# Reshaping a nanobody against ribosomal protein uL23

The nanobody covers a largely helical surface of large ribosomal subunit protein uL23 from an Anaerolineae bacterium, where nonpolar patches lie among charged side chains. All structures and binding effects described here are computed, and none is measured.

Target sequence: MNIYDVILRPITTEKVYRLRPEGKYAFEVAPKANKHEVKAAVEKAFEVNVVAVNMINIPPKRRRVGRRWIVSQPQRRKAIVKLAAGQSIRALETA

Starting nanobody: QVQLQESGGGLVQPGGSLRLSCAASGRFRSIIYASWFRQAPGKEREFVAVAPRRYGFTFYADSVQGRFTVSRDDAKNTVYLQMNSLKPEDTAVYYCAIEVRDYDGEDPYYWGQGTQVTVSS

Co-folded model of the target and the binder:
């Protein structure tokens, strides 16, 4: 997968911001991205060292339209990355 | 000392556009990262967009994806946020935040004072 297509956006919810003191950051990533691609993409984009990646799959959702079921939300994938000690992505921090 | 000056905010109707500017002045070598944040009344400051120095890695919060575009003019030490298709939910004070490369081998991080954007009928 093209390294520039791996990371879709940072996740910026309050729950995720509470992980920042632990050196952890969350991203929505391409549904087909694996943890090795995420590590490489985060390291290249932000010039940091990633020591762990936890992948989270969000299954697709369906809804009814007439007599049919359709996919209303496609499968999504999130990643929580942990940076090497002493590193941060200050561009994503609110303070 | 580096100072950031945001401008370009104001009152706009839903569906309208604004272009925010953030000009960095003072003694530094270059801008490393440039980010935009916003804070709506009674809410915490939230991430909007980031333009890292390396081209091809521009990221946006989900709520603004496809409507906002961040850009940089390094010759003018200025960062821009083009905001299109504005919604009442975009009403907030917008802050720029810039990490610079200084002459002392440090990479200090600065915040602007904020500029008000109001989207209302």
């Amino acid at each position: 997968m093209n390294i520039y297509d791996v990371i879709l956006r940072p996740i910026t919810t309050e729950k995720v911001y509470r992980l920042r003191p632990e050196g952890k950051y969350a991203f929505e990533v391409a549904p087909k991205a694996n943890k090795h691609e995420v590590k490489a993409a985060v390291e290249k984009a932000f010039e940091v060292n990633v020591v762990a990646v936890n992948m989270i799959n969000i299954p697709p959702k369906r809804r009814r339209v007439g007599r049919r079921w359709i996919v209303s939300q496609p499968q999504r994938r999130k990643a929580i990355v942990k940076l090497a000690a002493g590193q941060s992505i200050r561009a994503l921090e609110t303070a | 000392q580096v100072q950031l000056q945001e401008s370009g905010g104001g009152l706009v109707q839903p569906g309208g556009s604004l272009r925010l500017s953030c000009a960095a002045s003072g003694r530094f070598r270059s801008i490393i990262y440039a980010s935009w944040f916003r804070q709506a009344p009674g809410k915490e400051r939230e991430f909007v967009a980031v333009a890292p120095r390396r081209y091809g890695f521009t990221f946006y919060a989900d709520s603004v994806q496809g409507r906002f575009t961040v850009s940089r003019d390094d010759a003018k030490n200025t960062v821009y946020l083009q905001m299109n298709s504005l919604k009442p939910e975009d009403t907030a004070v917008y802050y720029c935040a810039i990490e610079v490369r200084d002459y002392d081998g440090e990479d200090p991080y600065y915040w602007g004072q904020g500029t008000q954007v109001t989207v209302s009928s």

Numbering runs sequentially along each chain, without an antibody scheme. Initially, the binder's CDR2 meets target Y4, I7, P10 and K44 to F46, CDR1 reaches target F46 and A91, and CDR3 engages target R90. Each trial makes swaps in the baseline, the best binder so far.

## P52Y/R54D/F59V

Problem: In CDR2, P52 grazes target A45 and F46, R54 lies near the like-charged target K44, and F59 covers target I7, P10, A45 and F46. What does P52Y/R54D/F59V do?

Solution: Predicted binding is much weaker, so the baseline stays. No reliable pose emerges, but crowding by tyrosine or lost coverage from valine may outweigh any relief of repulsion.

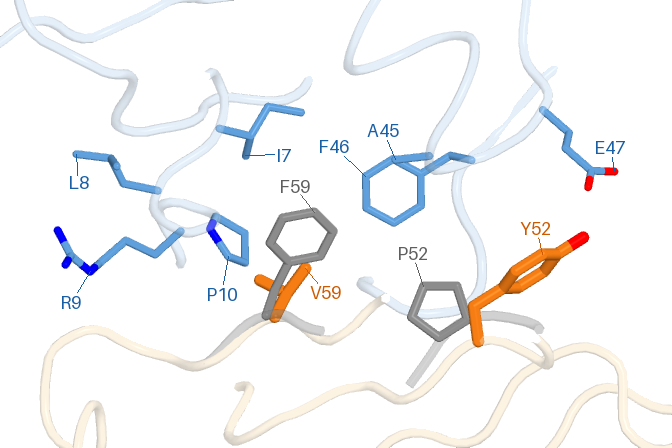
F59V and P52Y are overlaid on the earlier pose near target I7, P10, A45 and F46, with old side chains gray, new ones orange and target residues blue. In every panel, a dashed line is a polar contact in that particular model; only those that persist from model to model count as bonds in the text.

## F57L/Y109L

Problem: Binder F57 rests against target Y4, K44 and A45, while Y109 in CDR3 lies against target R90 and hydrogen-bonds to its backbone. How do two leucines fare?

Solution: The variant is expected to be a weaker binder and is dropped. Its placement is uncertain, though leucine may cover these surfaces less well than a flat ring.

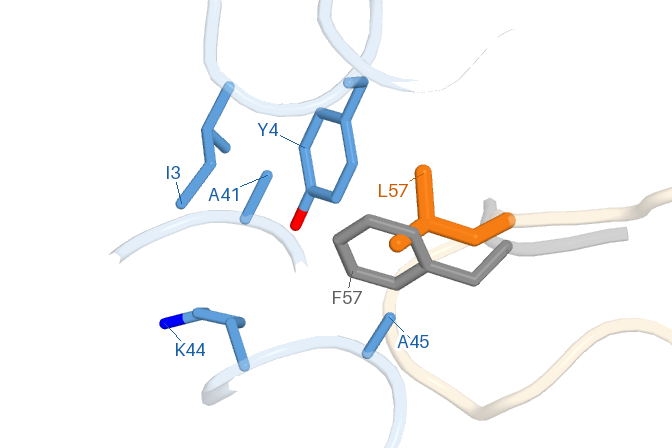
F57L is shown with target Y4, K44 and A45.

## S35V/P52I/R54L

Problem: S35 in CDR1 hydrogen-bonds to the backbone of target A91, while binder P52 and R54 sit near target K44 to F46. What follows from S35V/P52I/R54L?

Solution: These swaps are predicted to destabilize the complex greatly and are discarded. New contacts cannot be assigned, but valine lacks serine's hydrogen-bonding hydroxyl, which is one possible cost.

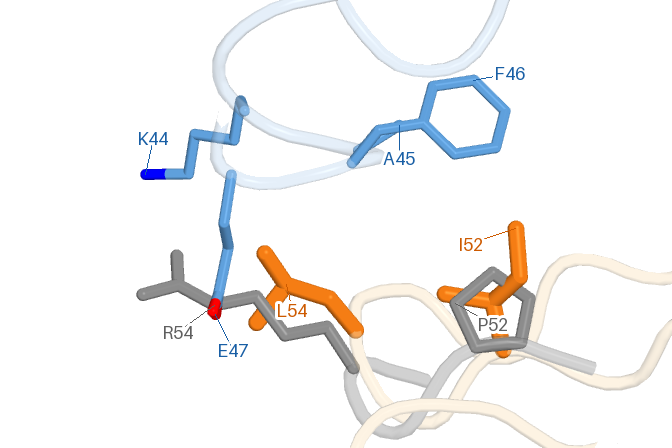
R54L and P52I appear beside target K44 to E47.

## Y33W/P52V/F57R

Problem: Y33 in CDR1 touches target F46 and A91 and bonds to the F46 backbone. Binder P52 skims target A45 and F46, and binder F57 meets target Y4, K44 and A45. What does Y33W/P52V/F57R bring?

Solution: Predicted binding is stronger, and this becomes the baseline. W33 lies against target R90 and A91, V52 remains peripheral, and R57 bonds to the backbone of target Y4 and forms a salt bridge with target D5. Binder Y55 gains contact with target I3 and Y4, and binder R54 with target E47. Together, these gains plausibly outweigh CDR3's lost hydrogen bonds to target R90.

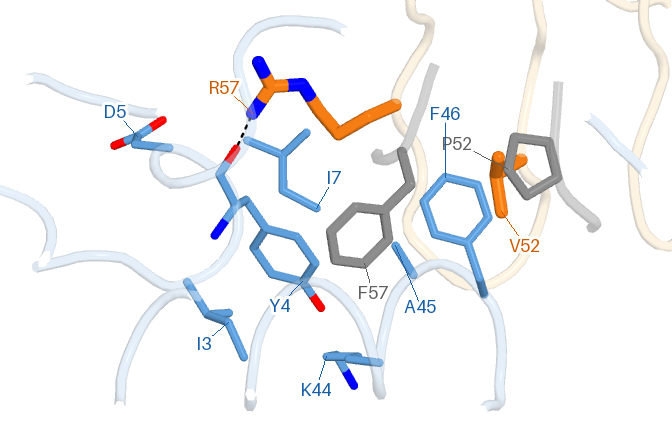
F57R and P52V are shown with target Y4, D5, A45 and F46.

## W33V/Y109E

Problem: Binder W33 and Y109 both lean on target R90, and W33 also covers target A91. What happens with valine at 33 and glutamate at 109?

Solution: By the model, the variant is far less likely to bind, and it is set aside. No dependable pose results. Perhaps an opposite charge cannot replace ring packing around target R90.

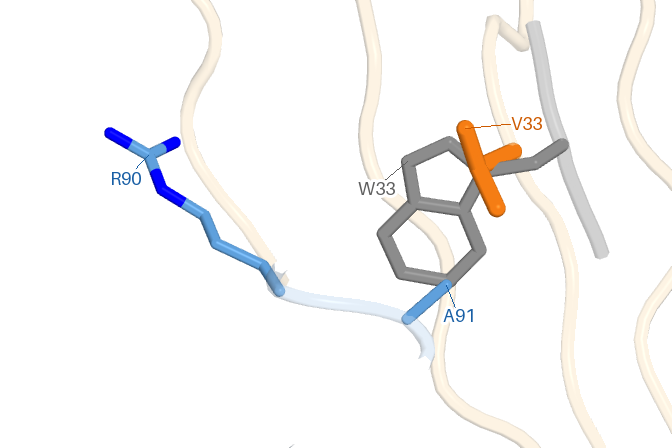
W33V appears with target R90 and A91.

## R54H/D107E

Problem: Binder R54 forms a salt bridge with target E47, while D107 in CDR3 only brushes target R90. How does R54H/D107E compare?

Solution: The pair is predicted to be neutral, leaving the baseline unchanged. H54 hydrogen-bonds to target E47, E107 makes no lasting contact, and binder Y55 loses some contacts. Binder R53 takes up a salt bridge with target E47, which may compensate.

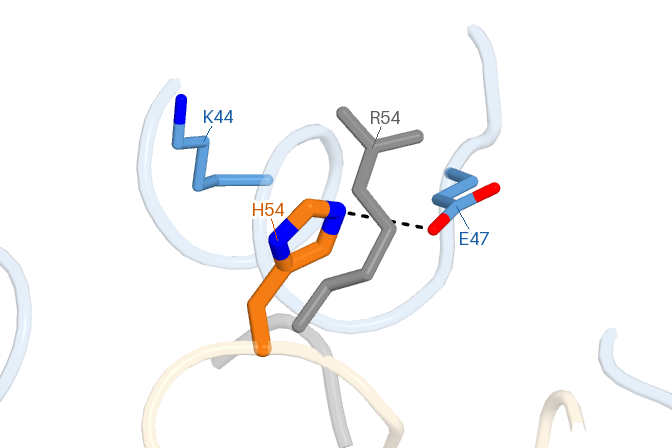
R54H is drawn beside target K44 and E47.

## W33I/V52N/Y109F

Problem: Binder W33 covers target R90 and A91, binder V52 grazes target A45 and F46, and binder Y109 meets target R90. What is the effect of W33I/V52N/Y109F?

Solution: A much weaker binder is expected, so the baseline holds. With no trustworthy pose, possible causes include losing the broad tryptophan ring and placing a polar amide near nonpolar side chains.

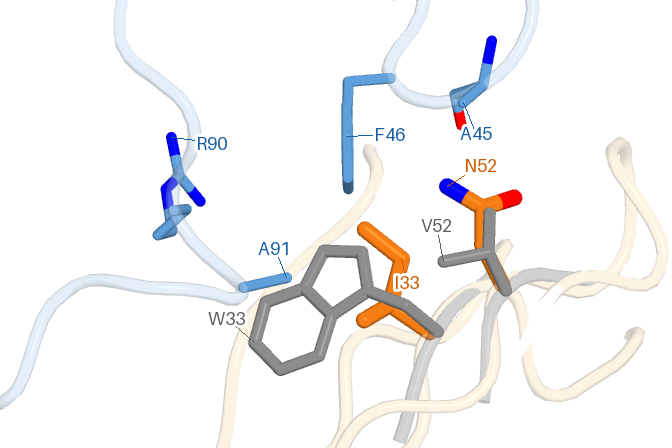
V52N and W33I are overlaid on the earlier pose near target A45, F46, R90 and A91.

## Y55M/R57K

Problem: Y55 in CDR2 bonds to the backbone of target I3 and touches target Y4, K44 and A45. Binder R57 engages target Y4 and D5. What does Y55M/R57K change?

Solution: Predicted binding is about the same, and neither swap is kept. M55 nestles against target I3, Y4, K44 and A45, while K57 retains the backbone bond to target Y4 but loses the salt bridge. Methionine's flexible packing may offset the missing polar contacts.

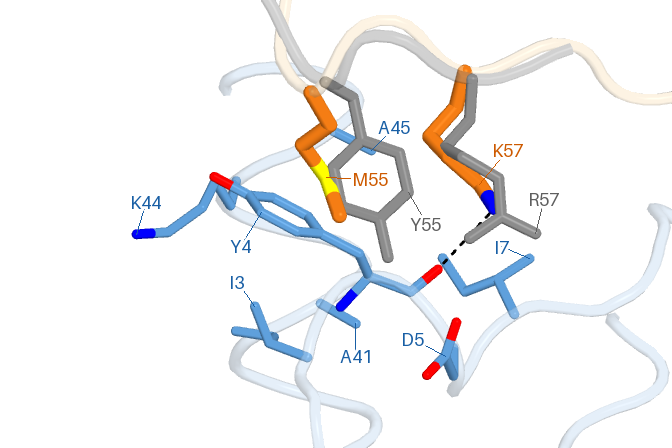
Y55M and R57K are shown with target I3, Y4, D5, K44 and A45.

## W33L/R57V/E106R

Problem: Binder W33 sits on target R90 and A91, binder R57 holds target Y4 and D5, and E106 in CDR3 has no regular partner. How does W33L/R57V/E106R fare?

Solution: The combination is predicted to be strongly deleterious and is dropped. Its pose is unresolved, but leucine offers less surface than tryptophan and valine cannot pair with target D5, so either might contribute.

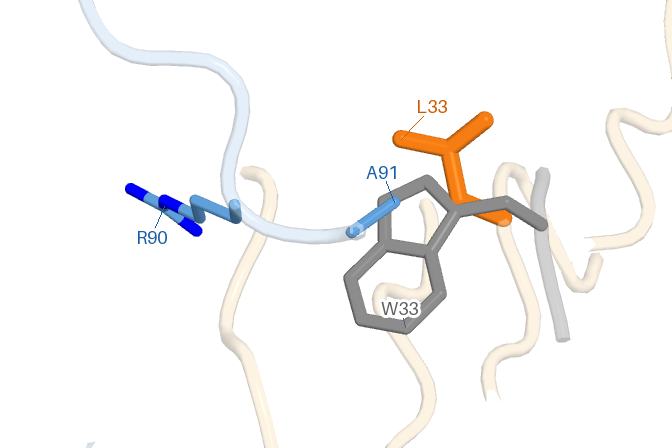
W33L is drawn with target R90 and A91.

## R54P/Y55N/Y109W

Problem: Binder R54 pairs with target E47, binder Y55 contacts target I3, Y4, K44 and A45, and binder Y109 touches target R90. What comes of R54P/Y55N/Y109W?

Solution: Predicted binding is far weaker, and the baseline stands. W109 spreads across target R90, E93 and A95, and the backbone of binder D107 bonds to target R90. However, P54 and N55 have no stable contacts, suggesting that CDR2 loses more than CDR3 gains.

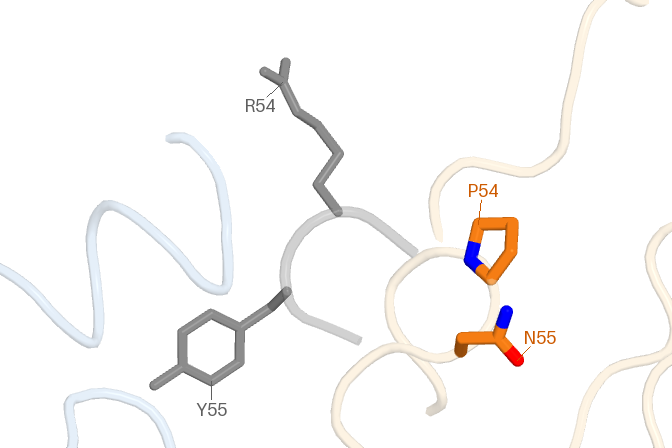
Y55N and R54P are shown with the old binder laid onto the new pose and no target residue close enough to draw.

## S35E/Y55G

Problem: Binder S35 and Y55 bond to the target backbone at A91 and I3, respectively, and Y55 also covers target Y4, K44 and A45. What does S35E/Y55G do?

Solution: The pair is predicted to destabilize the complex severely and is discarded. No clear pose forms. Glycine removes the packing side chain entirely, and glutamate may be too large for serine's place.

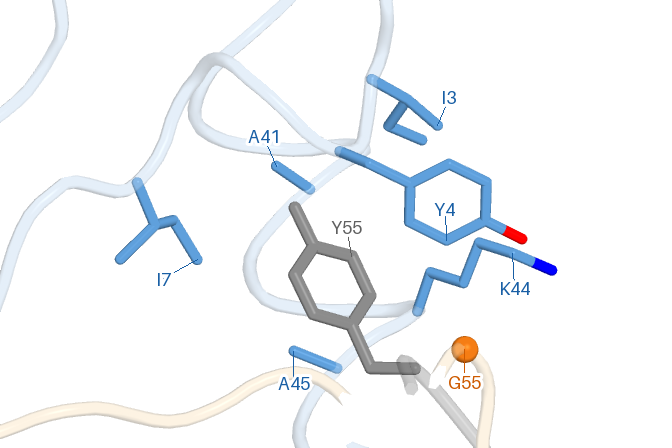
Y55G is overlaid on the earlier pose near target I3, Y4, K44 and A45.

## V50T/Y55R/Y109F

Problem: V50 in CDR2 skims target A91 and L92, binder Y55 lies among target I3, Y4, K44 and A45, and binder Y109 meets target R90. How does V50T/Y55R/Y109F compare?

Solution: The model makes this variant much less likely to bind, so it is not kept. Its contacts are uncertain, although arginine at 55 could be repelled by target K44.

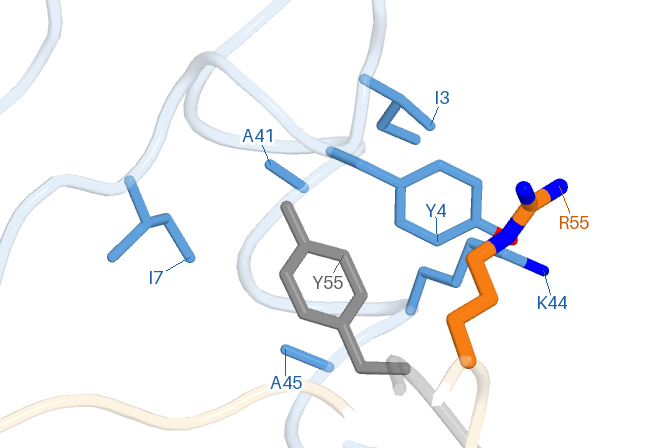
Y55R is placed on the earlier pose beside target Y4, K44 and A45.

## I32K/R54K

Problem: I32 in CDR1 has no consistent contact, while binder R54 forms a salt bridge with target E47. What happens with lysine at both positions?

Solution: The swaps are predicted to be beneficial, and both enter the baseline. K32 now pairs with target E47, which K54 still touches. Binder V52 and Y55 gain packing on target A45 and A41, respectively, although binder D62 loses its salt bridge with target R9 and binder D107 nears the like-charged target E47. Recruiting an idle position may explain the gain.

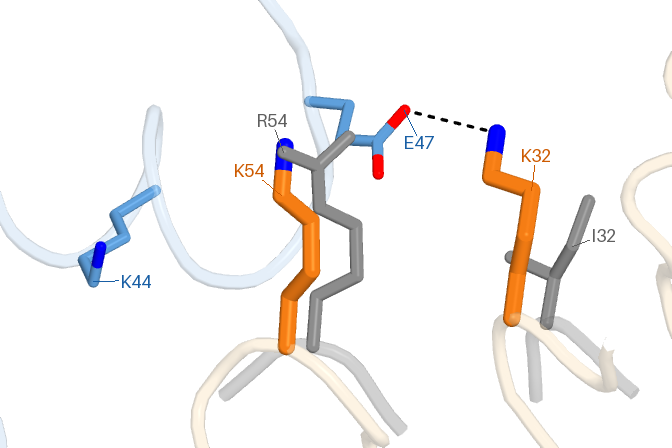
R54K and I32K appear with target K44 and E47.

## S35A/V50D/Y55V

Problem: Binder S35 bonds to the backbone of target A91, which binder V50 brushes. Binder Y55 spans target I3, Y4, A41, K44 and A45. What follows from S35A/V50D/Y55V?

Solution: This is expected to be a far weaker binder, and the baseline remains. No convincing pose is available, but lost hydroxyls, reduced packing and a partly buried aspartate are all plausible costs.

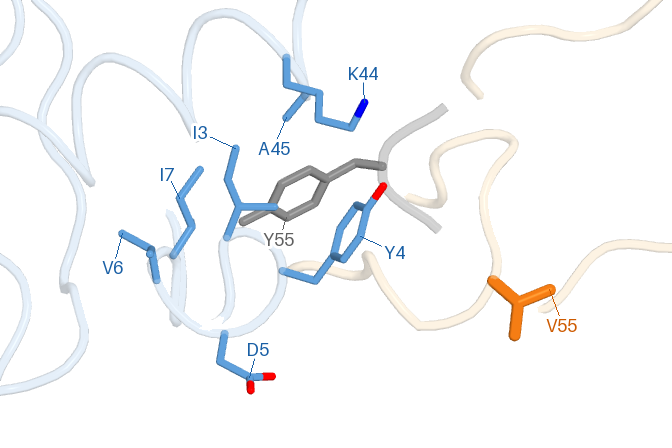
Y55V is overlaid on the earlier pose near target I3 to I7, K44 and A45.

## K32R/K54R/Y55L

Problem: Binder K32 and K54 both contact target E47, while binder Y55 spans target I3, Y4, A41, K44 and A45. What is the effect of K32R/K54R/Y55L?

Solution: Predicted binding is weaker, so the swaps are dropped. R32 keeps the salt bridge, and R54 touches target A45 and E47 near the positive target K44. L55 reaches only target K44 and A45, and binder R57 loses its bridge to target D5. This looser hold on the target's first helix may outweigh new hydrogen bonds to target I7 and R90.

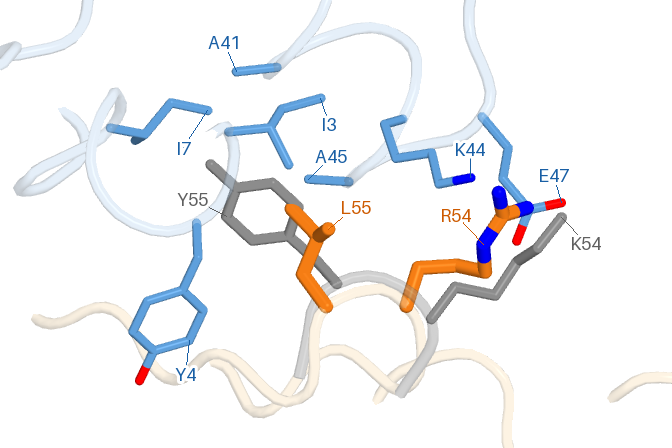
Y55L and K54R are shown with target I3, Y4, K44, A45 and E47.

## K54R/G56N/F59L

Problem: In CDR2, K54 touches target E47, G56 has no lasting partner, and F59 covers target I7, L8 and P10. How does K54R/G56N/F59L fare?

Solution: The set is predicted to stabilize the complex and becomes the baseline. R54 pairs with target E47 and bonds to the backbone of target K44 despite their like charges. N56 rests on target Y4, while L59 retains only target I7. Binder Y55 leaves target A41 and K44 but adds bonds to the backbone of target Y4 and I7. This richer network probably helps, though no single swap can be credited.

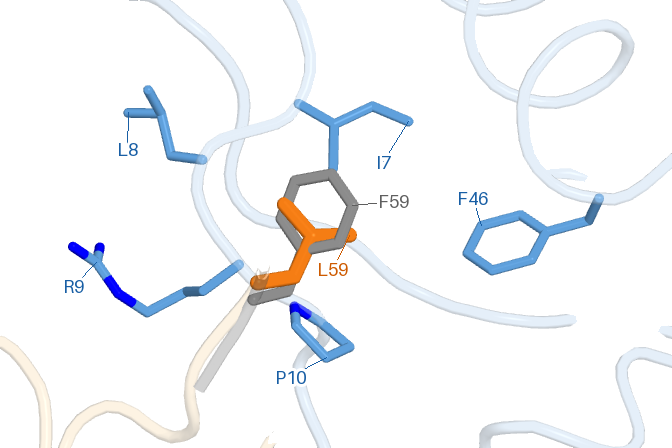
F59L is drawn with target I7 to P10 and F46.

## Y55F/R57K

Problem: Binder Y55 hydrogen-bonds to the backbone of target I3, Y4 and I7, and binder R57 engages target Y4 and D5. What does Y55F/R57K do?

Solution: By the model, the variant is less likely to bind, and the baseline is retained. F55 still packs but makes no hydrogen bonds. K57 bonds to the backbone of target Y4 and I7 without bridging to target D5, and binder N56 loses its contact. Since Y55M/R57K is predicted to be neutral on an earlier baseline, the hydroxyl may matter more in this network, or methionine may adapt better than phenylalanine.

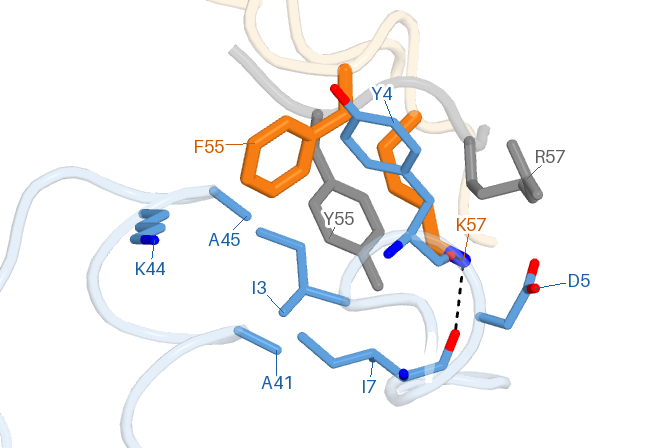
Y55F and R57K appear with target I3, Y4, D5 and I7.

## The resulting design

The best design carries I32K/Y33W/P52V/G56N/F57R/F59L, with position 54 back at arginine. Its predicted binding is much stronger than the starting nanobody's, and its interface is modelled with confidence.

Final sequence: QVQLQESGGGLVQPGGSLRLSCAASGRFRSIKWASWFRQAPGKEREFVAVAVRRYNRTLYADSVQGRFTVSRDDAKNTVYLQMNSLKPEDTAVYYCAIEVRDYDGEDPYYWGQGTQVTVSS

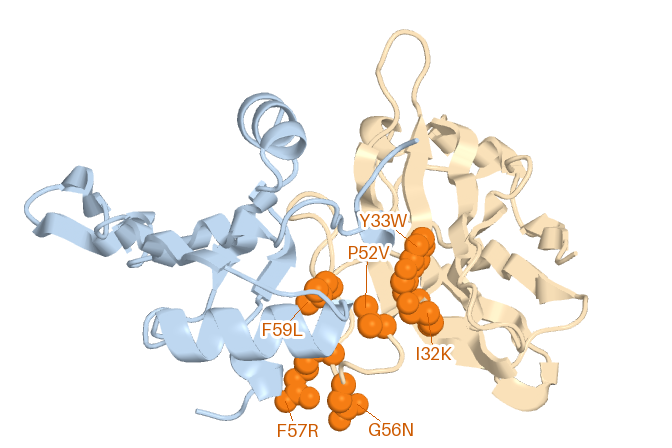
The whole final complex shows the target in pale blue, the binder in pale orange and side chains that differ from the start as orange spheres.

## What this target wants

Because swaps come in groups, preferences at single positions are inferences. The predictions favor a CDR2 that grips the target's first helix, with tyrosine at 55 bonding to its backbone, asparagine at 56 against target Y4 and arginine at 57 pairing with target D5. Nearby nonpolar patches suit valine at binder position 52 and leucine or phenylalanine at 59. Target E47 favors positive partners, here binder K32, R54 and R101.

Around target R90 and A91, the predictions favor aromatic binder residues W33 and Y109, the small hydroxyl of binder S35 and the negative charge of binder E99. Framework residues F37, F47 and W111 add packing and D62 a salt bridge, though these and E99 are untested.

The predictions disfavor combinations that put aliphatic residues at binder position 33, replace binder S35 or Y109, add polarity at 50, or make 55 small or charged.